# Designing a minibinder for an SMI1/KNR4 family protein

The target was an SMI1/KNR4 family protein from Bacillota: MNSLHLEEGLKDSLFSDIDVDLFNCYLNNKYKKNHPIWNMIEDAYFKGFWPCGWEGKYPEGKLVVFKLLKEFSMLNFYDCDKNLSENDFNEVEKKLEVSFPSSFKSHYFKWNGGTPNLSCFVNDNIDYDYIEIRDFIPIKYSKQFEDDPDFTLEGRAINEWELNELPRNLIPFAFDWGGNYLCLEKNSWQIIYYVRDVWSENISREANFKKNSIIIAKSFEEFLNCLEENPDD

The starting binder was: SLEYVQSLQDRANAIADAIEAGEVDEESIAAHIAELEDILDELEDIIETSPSKLERAKAKRAFKLTAFVLDIAEDVYEMLRQ

Folding the sequences together gives this model.
């Protein structure tokens, strides 16, 4: 795996607070060790662009870096699981007896599970400053657990429902660092933050389910549009 | 508004596209630099004063990208003046 010395080039003013480890991970996932891009990136930061890009007219190396930084600054996922076929998705929809929204399907076809680079959900209308997502739950395949079905989106949902640990109308697709779930609500396709670490022993399970279910977005598309960098970084 | 923040980022991205396409000269790049500086000022104002957490977060990301486009535009300006 190539290790970029971007830290020194990025420490100036442009992206001084970028997560360099995530950016290196993104680049190593995108490009092989011997790809010419690595020399162009090095030229962009150590030679000032002019030898590599200006023969045409403009600093080609900085423009390449800008495009990479722009792509990296958009929502991206790393450590995703195996890509889904249409048949894989249809099987999961049949198993859960649902028809997922098109935005959810489009997302999972592109990125099955994985860790978002914009990890913090921000919404002005909730009492949280932000919700920091740890991972999205993969459909059908789970690299971390050797494709154990209990560690897939559909397997996790069924297991939690059978144990009465999650309302049956909620399908968990992601979790935070406290083990709380981000869920699709089956009837409305709203996004629910299910807070499982504040269980109250003095009220019924159903009262806990209701109390612990927080509507945070109207749709999966809105949810994704609210993912941002951690405001405390 | 969120639409306004996106429009500022879209303007900065359009300038980067013009530079990439080679569709600039000394006069137009100077105008682009002035526009990028105006965009950065608008984004900074949003970051400092908007009551919306989401607007501020999006403006911070747009500011970083726009500042990088400004750095590129300044390099191009210096090259075209030589």
């Amino acid at each position: 795996m190539n290790s970029l010395h971007l830290e020194e080039g990025l420490k100036d003013s442009l992206f001084s607070d970028i997560d360099v480890d995530l950016f290196n991970c993104y680049l190593n996932n995108k490009y092989k060790k011997n790809h010419p891009i690595w020399n162009m990136i090095e030229d962009a930061y150590f030679k000032g662009f002019w030898p590599c890009g200006w023969e045409g007219k403009y600093p080609e190396g900085k423009l390449v870096v800008f495009k990479l930084l722009k792509e990296f600054s958009m929502l991206n996922f790393y450590d995703c699981d195996k890509n889904l076929s249409e048949n894989d998705f249809n099987e999961v929809e049949k198993k859960l007896e649902v028809s997922f929204p098109s935005s959810f399907k489009s997302h999972y076809f592109k990125w099955n599970g994985g860790t978002p680079n914009l990890s913090c959900f921000v919404n002005d209308n909730i009492d949280y400053d932000y919700i920091e997502i740890r991972d999205f739950i993969p459909i059908k395949y789970s690299k971390q657990f050797e494709d154990d079905p209990d560690f897939t989106l559909e397997g996790r949902a069924i297991n939690e429902w059978e144990l009465n640990e999650l309302p049956r109308n909620l399908i968990p697709f992601a979790f935070d660092w406290g083990g709380n779930y981000l869920c699709l609500e089956k009837n409305s396709w709203q996004i629910i933050y299910y807070v499982r670490d504040v269980w109250s022993e003095n009220i019924s399970r159903e009262a806990n389910f209701k109390k612990n279910s927080i509507i945070i977005a109207k749709s999966f598309e809105e949810f994704l549009n609210c993912l941002e960098e951690n405001p405390d970084d | 508004s969120l639409e306004y923040v996106q429009s500022l980022q879209d303007r900065a991205n359009a300038i980067a596209d013009a530079i990439e396409a080679g569709e600039v000269d000394e006069e137009s790049i100077a105008a682009h630099i002035a526009e990028l500086e105006d965009i950065l000022d608008e984004l900074e104002d949003i970051i400092e004063t908007s009551p919306s957490k989401l607007e501020r977060a999006k403006a911070k990301r747009a500011f970083k990208l726009t500042a990088f486009v400004l750095d590129i535009a300044e390099d191009v300006y210096e090259m075209l003046r030589q």

All structures and effects here were predicted, and none came from a binding measurement.

## Binder helix 3 and its charged partners

Trial 1 made V24L, S52V, R61Y and D71M. Binder V24 had touched target Y58, and S52 had hydrogen-bonded to target D124, while R61 and D71 had salt-bridged target E228 and K62, respectively. The predicted loss was large, so the starting design remained the parent, the base for further changes. Y61 rested on target S73, but all three polar links were gone, a likely cause.

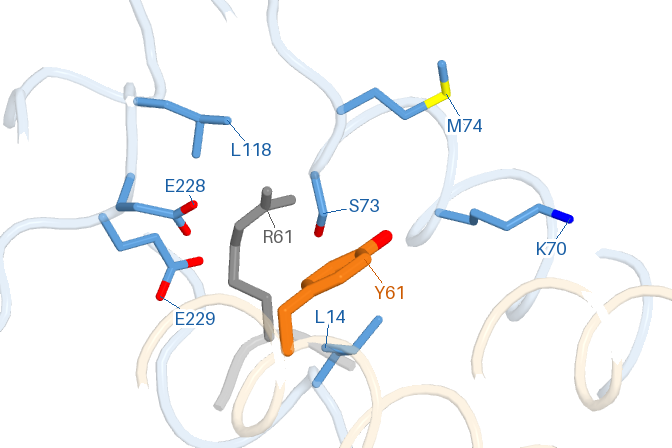
R61Y, with the old side chain gray, the new one orange and target residues, including S73 and E228, blue. The close-ups each come from a single predicted structure, whose polar contacts are dashed; the text goes by what most predictions agree on, which may be fewer bonds.

Trial 2 combined E20Q, K58H, R61Y and V69I. Binder E20 had paired with target K67, K58 and R61 with target E228, and V69 had touched target F66. The variant greatly underperformed in silico. No reliable pose emerged, perhaps because several salt bridges were removed together.

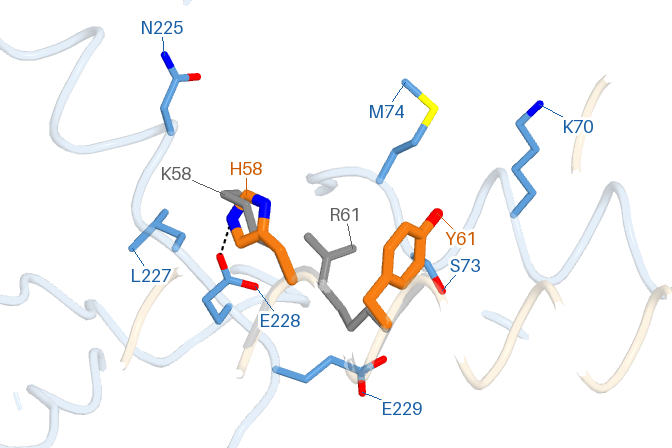
R61Y and K58H near target S73, N225 and E228.

Trial 3 tried E20F, K53E, L65K and D71L. Binder E20 and D71 had paired with target lysines, K53 had hydrogen-bonded to the target backbone at N123 and Y128, and L65 had met target K70 and S73. The predicted effect was strongly negative. The binder could not be placed with confidence; repulsion from target D124 or K70 was one possibility.

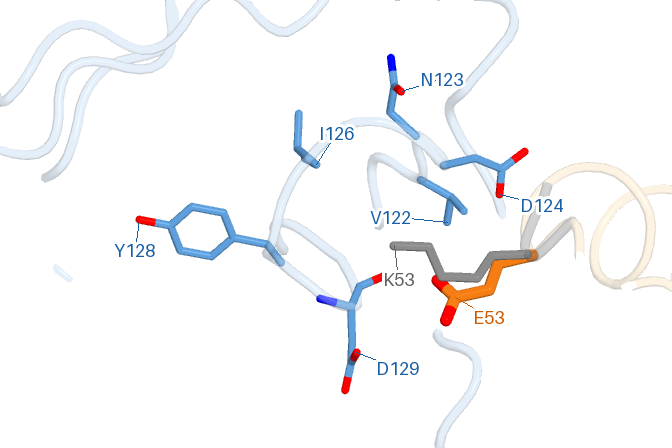
K53E, overlaid on the parent's pose, near target N123, D124 and Y128.

Trial 4 introduced A16Q, A57K and R61K. The alanines had sat against target F66 and E228, and R61 had linked target E228 with the backbone of target S73. A large predicted loss followed, with no dependable pose. The larger side chains may have crowded the interface, or lysine may have lacked arginine's hydrogen-bonding reach.

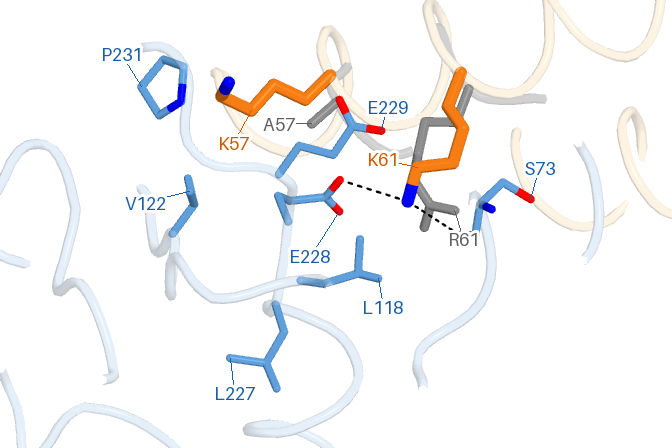
R61K and A57K near target S73, V122 and E228.

Trial 5 made A16K, E23K, K64Y and F68I. Binder A16 had touched target F66, E23 had grazed target Y58, K64 had paired with target D17 and E229, and F68 had covered target L14, V65, F66 and L69. The modelled interface deteriorated sharply. Y64 turned to target Y26 and K30, and I68 kept only target F66 and L69, suggesting costs in both charge pairing and hydrophobic packing.

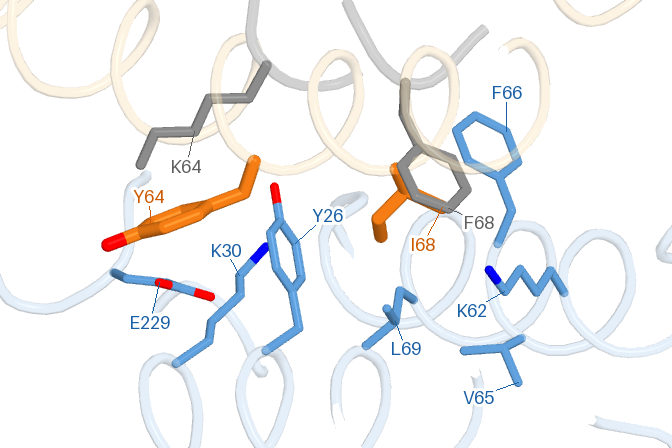
F68I and K64Y near target Y26, K30, F66 and L69.

## The ends of helix 3 and neighboring helix 1

Trial 6 combined V24L, K53N, R61Y and M79F. Binder V24 and M79 had touched target Y58 and W54, K53 had held the target's N123–Y128 loop, and R61 had paired with target E228. The predicted effect was negative. N53 reached the backbone of target D129 and F79 met target W50, but these contacts apparently did not offset losses such as R61's salt bridge.

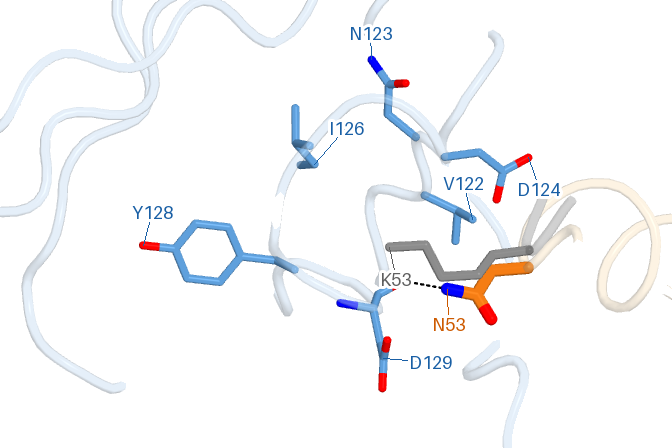
K53N near target N123, D124 and D129.

Trial 7 tried E20D, V24E and V69I, at positions that had contacted target K67, Y58 and F66, respectively. The modelled interface improved, and all three changes entered the parent. D20 kept the salt bridge, I69 stayed on target F66, and E24 only brushed target Y58. Target L14 now met binder F63 and K64 instead of F68. Subtle repacking may have helped, but the contacts gave no clear explanation.

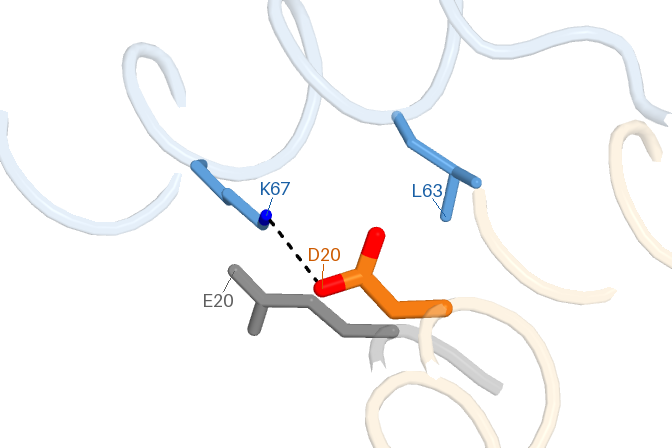
E20D near target L63 and K67.

Trial 8 introduced N13R, E24A, K58R and L65Y. Binder N13 had grazed target F66 and K70, E24 had skimmed target Y58, K58 had bonded to target N225 and E228, and L65 had lain against target F66 and L69. This variant underperformed its parent in silico. R58 kept its partners, but Y65 moved to target L69 and S73 and the binder shifted, possibly to accommodate the ring.

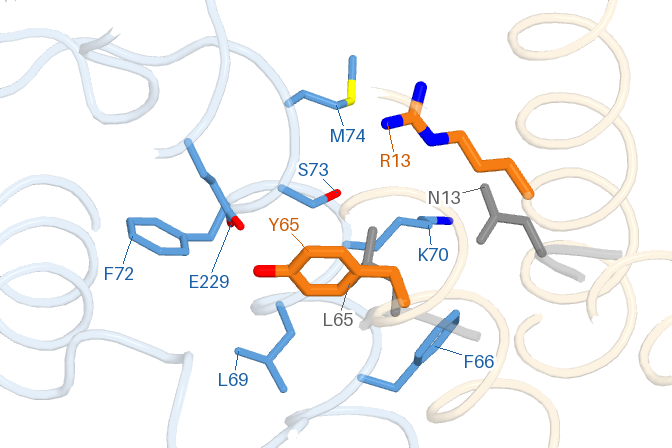
L65Y and N13R near target F66, L69, S73 and M74.

## The target loops around D124 and E228

Trial 9 made S52Y, A57N, K58R and L65V. Binder S52 had hydrogen-bonded to target D124, A57 and K58 had met target E228, and L65 had touched target F66 and L69. The predicted loss was large. Without a trustworthy pose the cause stayed unclear, though tyrosine may have fitted serine's spot poorly.

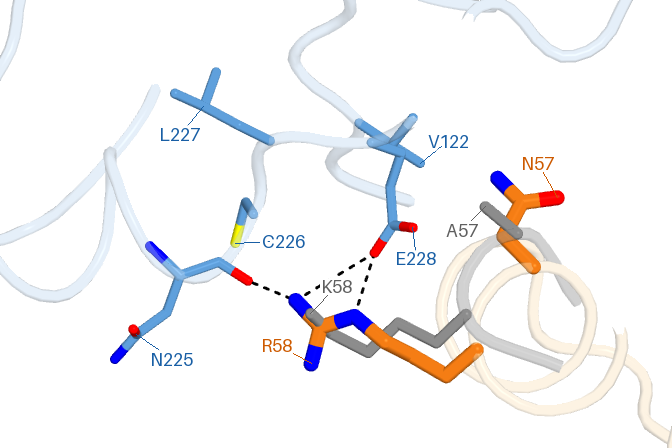
K58R and A57N near target V122, N225 and E228.

Trial 10 combined I19E, L54G and A57M. Binder I19 had touched target L63, L54 had nestled among target V122, C226 and E228, and A57 had adjoined that glutamate. The modelled interface deteriorated greatly. M57 added contacts with target V122 and P231, but E19 and G54 hardly reached the target. Glycine probably sacrificed useful packing and may have loosened the helix.

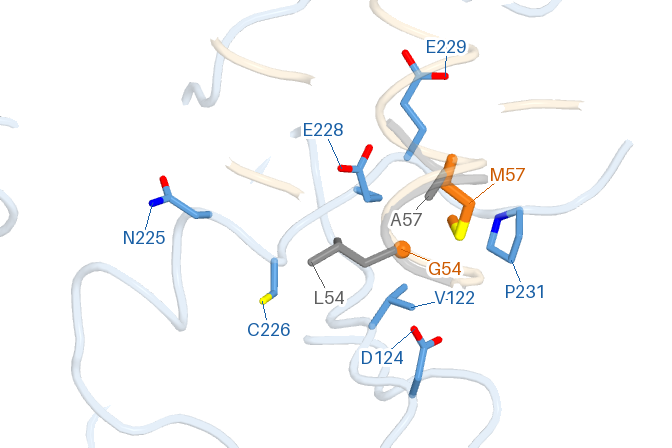
L54G and A57M near target V122, C226, E228 and P231.

Trial 11 tried L54Y, D75E and Q82I. Binder L54 had packed against target V122, C226 and E228, D75 had contacted target P59 and K62, and Q82 had no stable partner. The result was a predicted loss. E75 kept its salt bridge, while Y54 met target C120, V122, Y130 and P231. Binder S52 and K53 lost their hydrogen bonds to target D124, perhaps displaced by the larger ring.

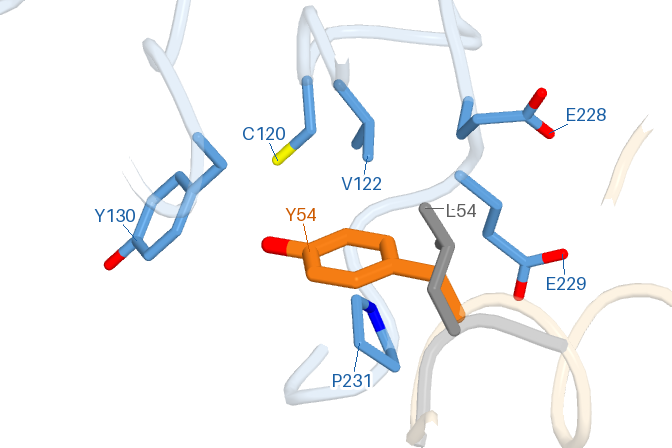
L54Y, with the parent overlaid on the new pose, near target C120, V122, Y130 and P231.

## The target helix around F66 and its flanks

Trial 12 introduced V5L, N13F, A31E and E74Q. Only N13 had touched the target with any regularity, lightly, at F66 and K70. The variant outperformed the parent in silico, and all four changes were carried forward. F13 packed against both target residues and binder I72 regained target F66, although I19 loosened from target L63. Aromatic packing was a plausible reason, but N13F was never tested alone.

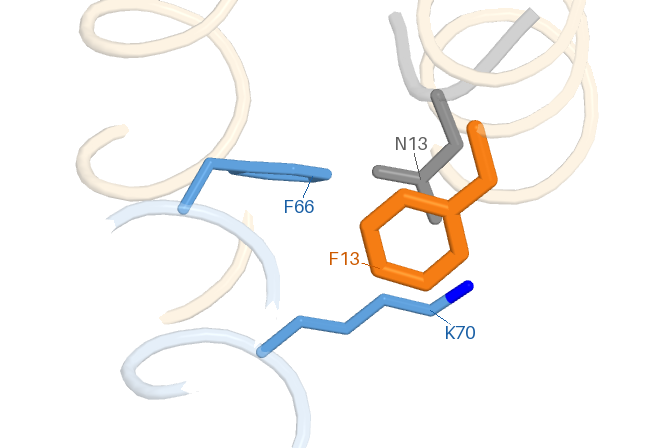
N13F near target F66 and K70.

Trial 13 made A16T, E23M, R61H and D75S. Binder A16 had touched target F66, E23 had no lasting contact, and R61 and D75 had salt-bridged target E228 and K62. The predicted effect was strongly negative. H61 and S75 hydrogen-bonded to target E229 and K62, respectively, probably poor substitutes for the charge pairs.

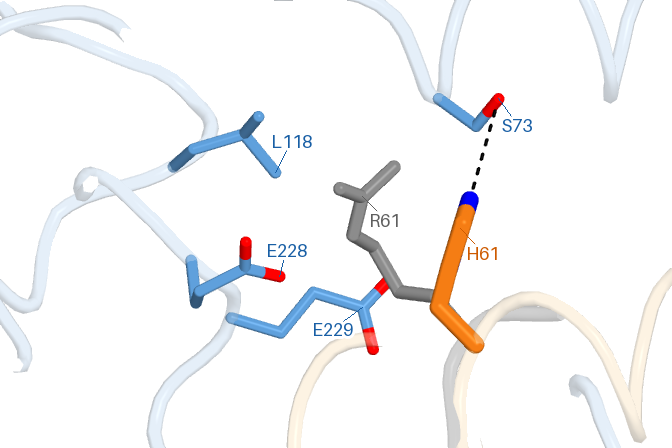
R61H near target S73, E228 and E229.

Trial 14 combined I19V, D20F, E23D and D71K. Binder I19 had grazed target Y58 and L63, E23 had been free, and the aspartates had paired with target K67 and K62. The design underperformed by a wide margin in silico. F20 met target L63 and F66, but the pose moved and both salt bridges vanished. Repulsion between binder K71 and target K62 may have contributed.

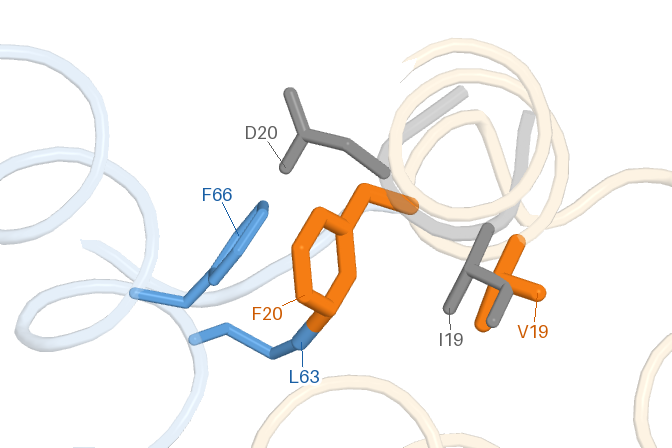
D20F and I19V, with the parent overlaid on the new pose, near target L63 and F66.

Trial 15 tried K53N, K64Y and V76M. Binder K53 had held the target's N123–Y128 loop, K64 had contacted target L14, F15, D17 and E229, and V76 had touched target Y58 and P59. A large predicted loss resulted. N53 kept only its backbone bond to target D124, Y64 formed no salt bridges, and M76 touched only target P59. The missing lysine interactions seemed the likeliest cause.

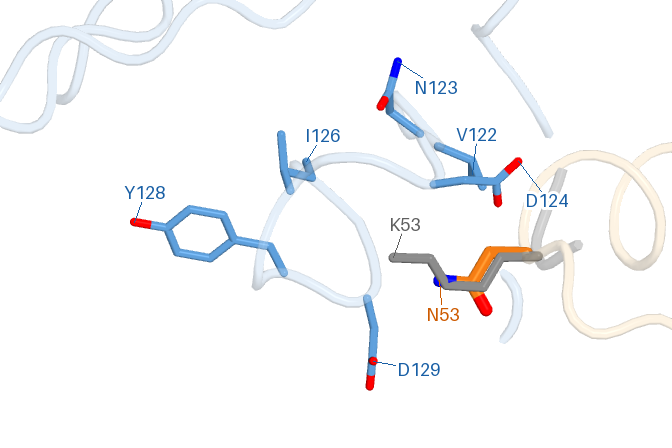
K53N near target N123, D124 and Y128.

## The whole interface

The best design came from trial 12 and far outperformed the start in silico. It carried V5L, N13F, E20D, V24E, A31E, V69I and E74Q: SLEYLQSLQDRAFAIADAIDAGEEDEESIAEHIAELEDILDELEDIIETSPSKLERAKAKRAFKLTAFILDIAQDVYEMLRQ

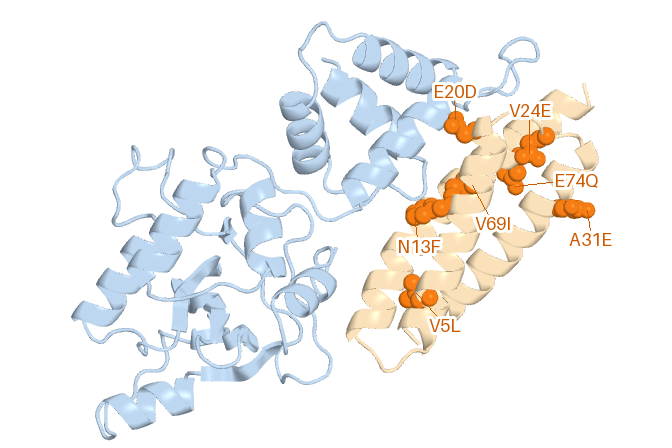
The final complex, with the target pale blue, the binder pale orange and the changed side chains as orange spheres.

The predictions favored a hydrophobic center on target F66, formed by aromatic binder F13 and F68, small A16, and aliphatic L65, I69 and I72. Around it they favored complementary charges: acidic binder residues at 20, 71 and 75 facing target K67 and K62, and basic K58, R61 and K64 facing target E228, E229 and D17. At the target's V122–Y128 loop, they favored binder S52 and K53 for hydrogen bonds and L54 for packing.

Because changes always came in groups, these preferences remained inferences. The predictions argued against replacing binder R61, K53 or K64, removing or reversing the charge at 71, and putting glycine or tyrosine at 54.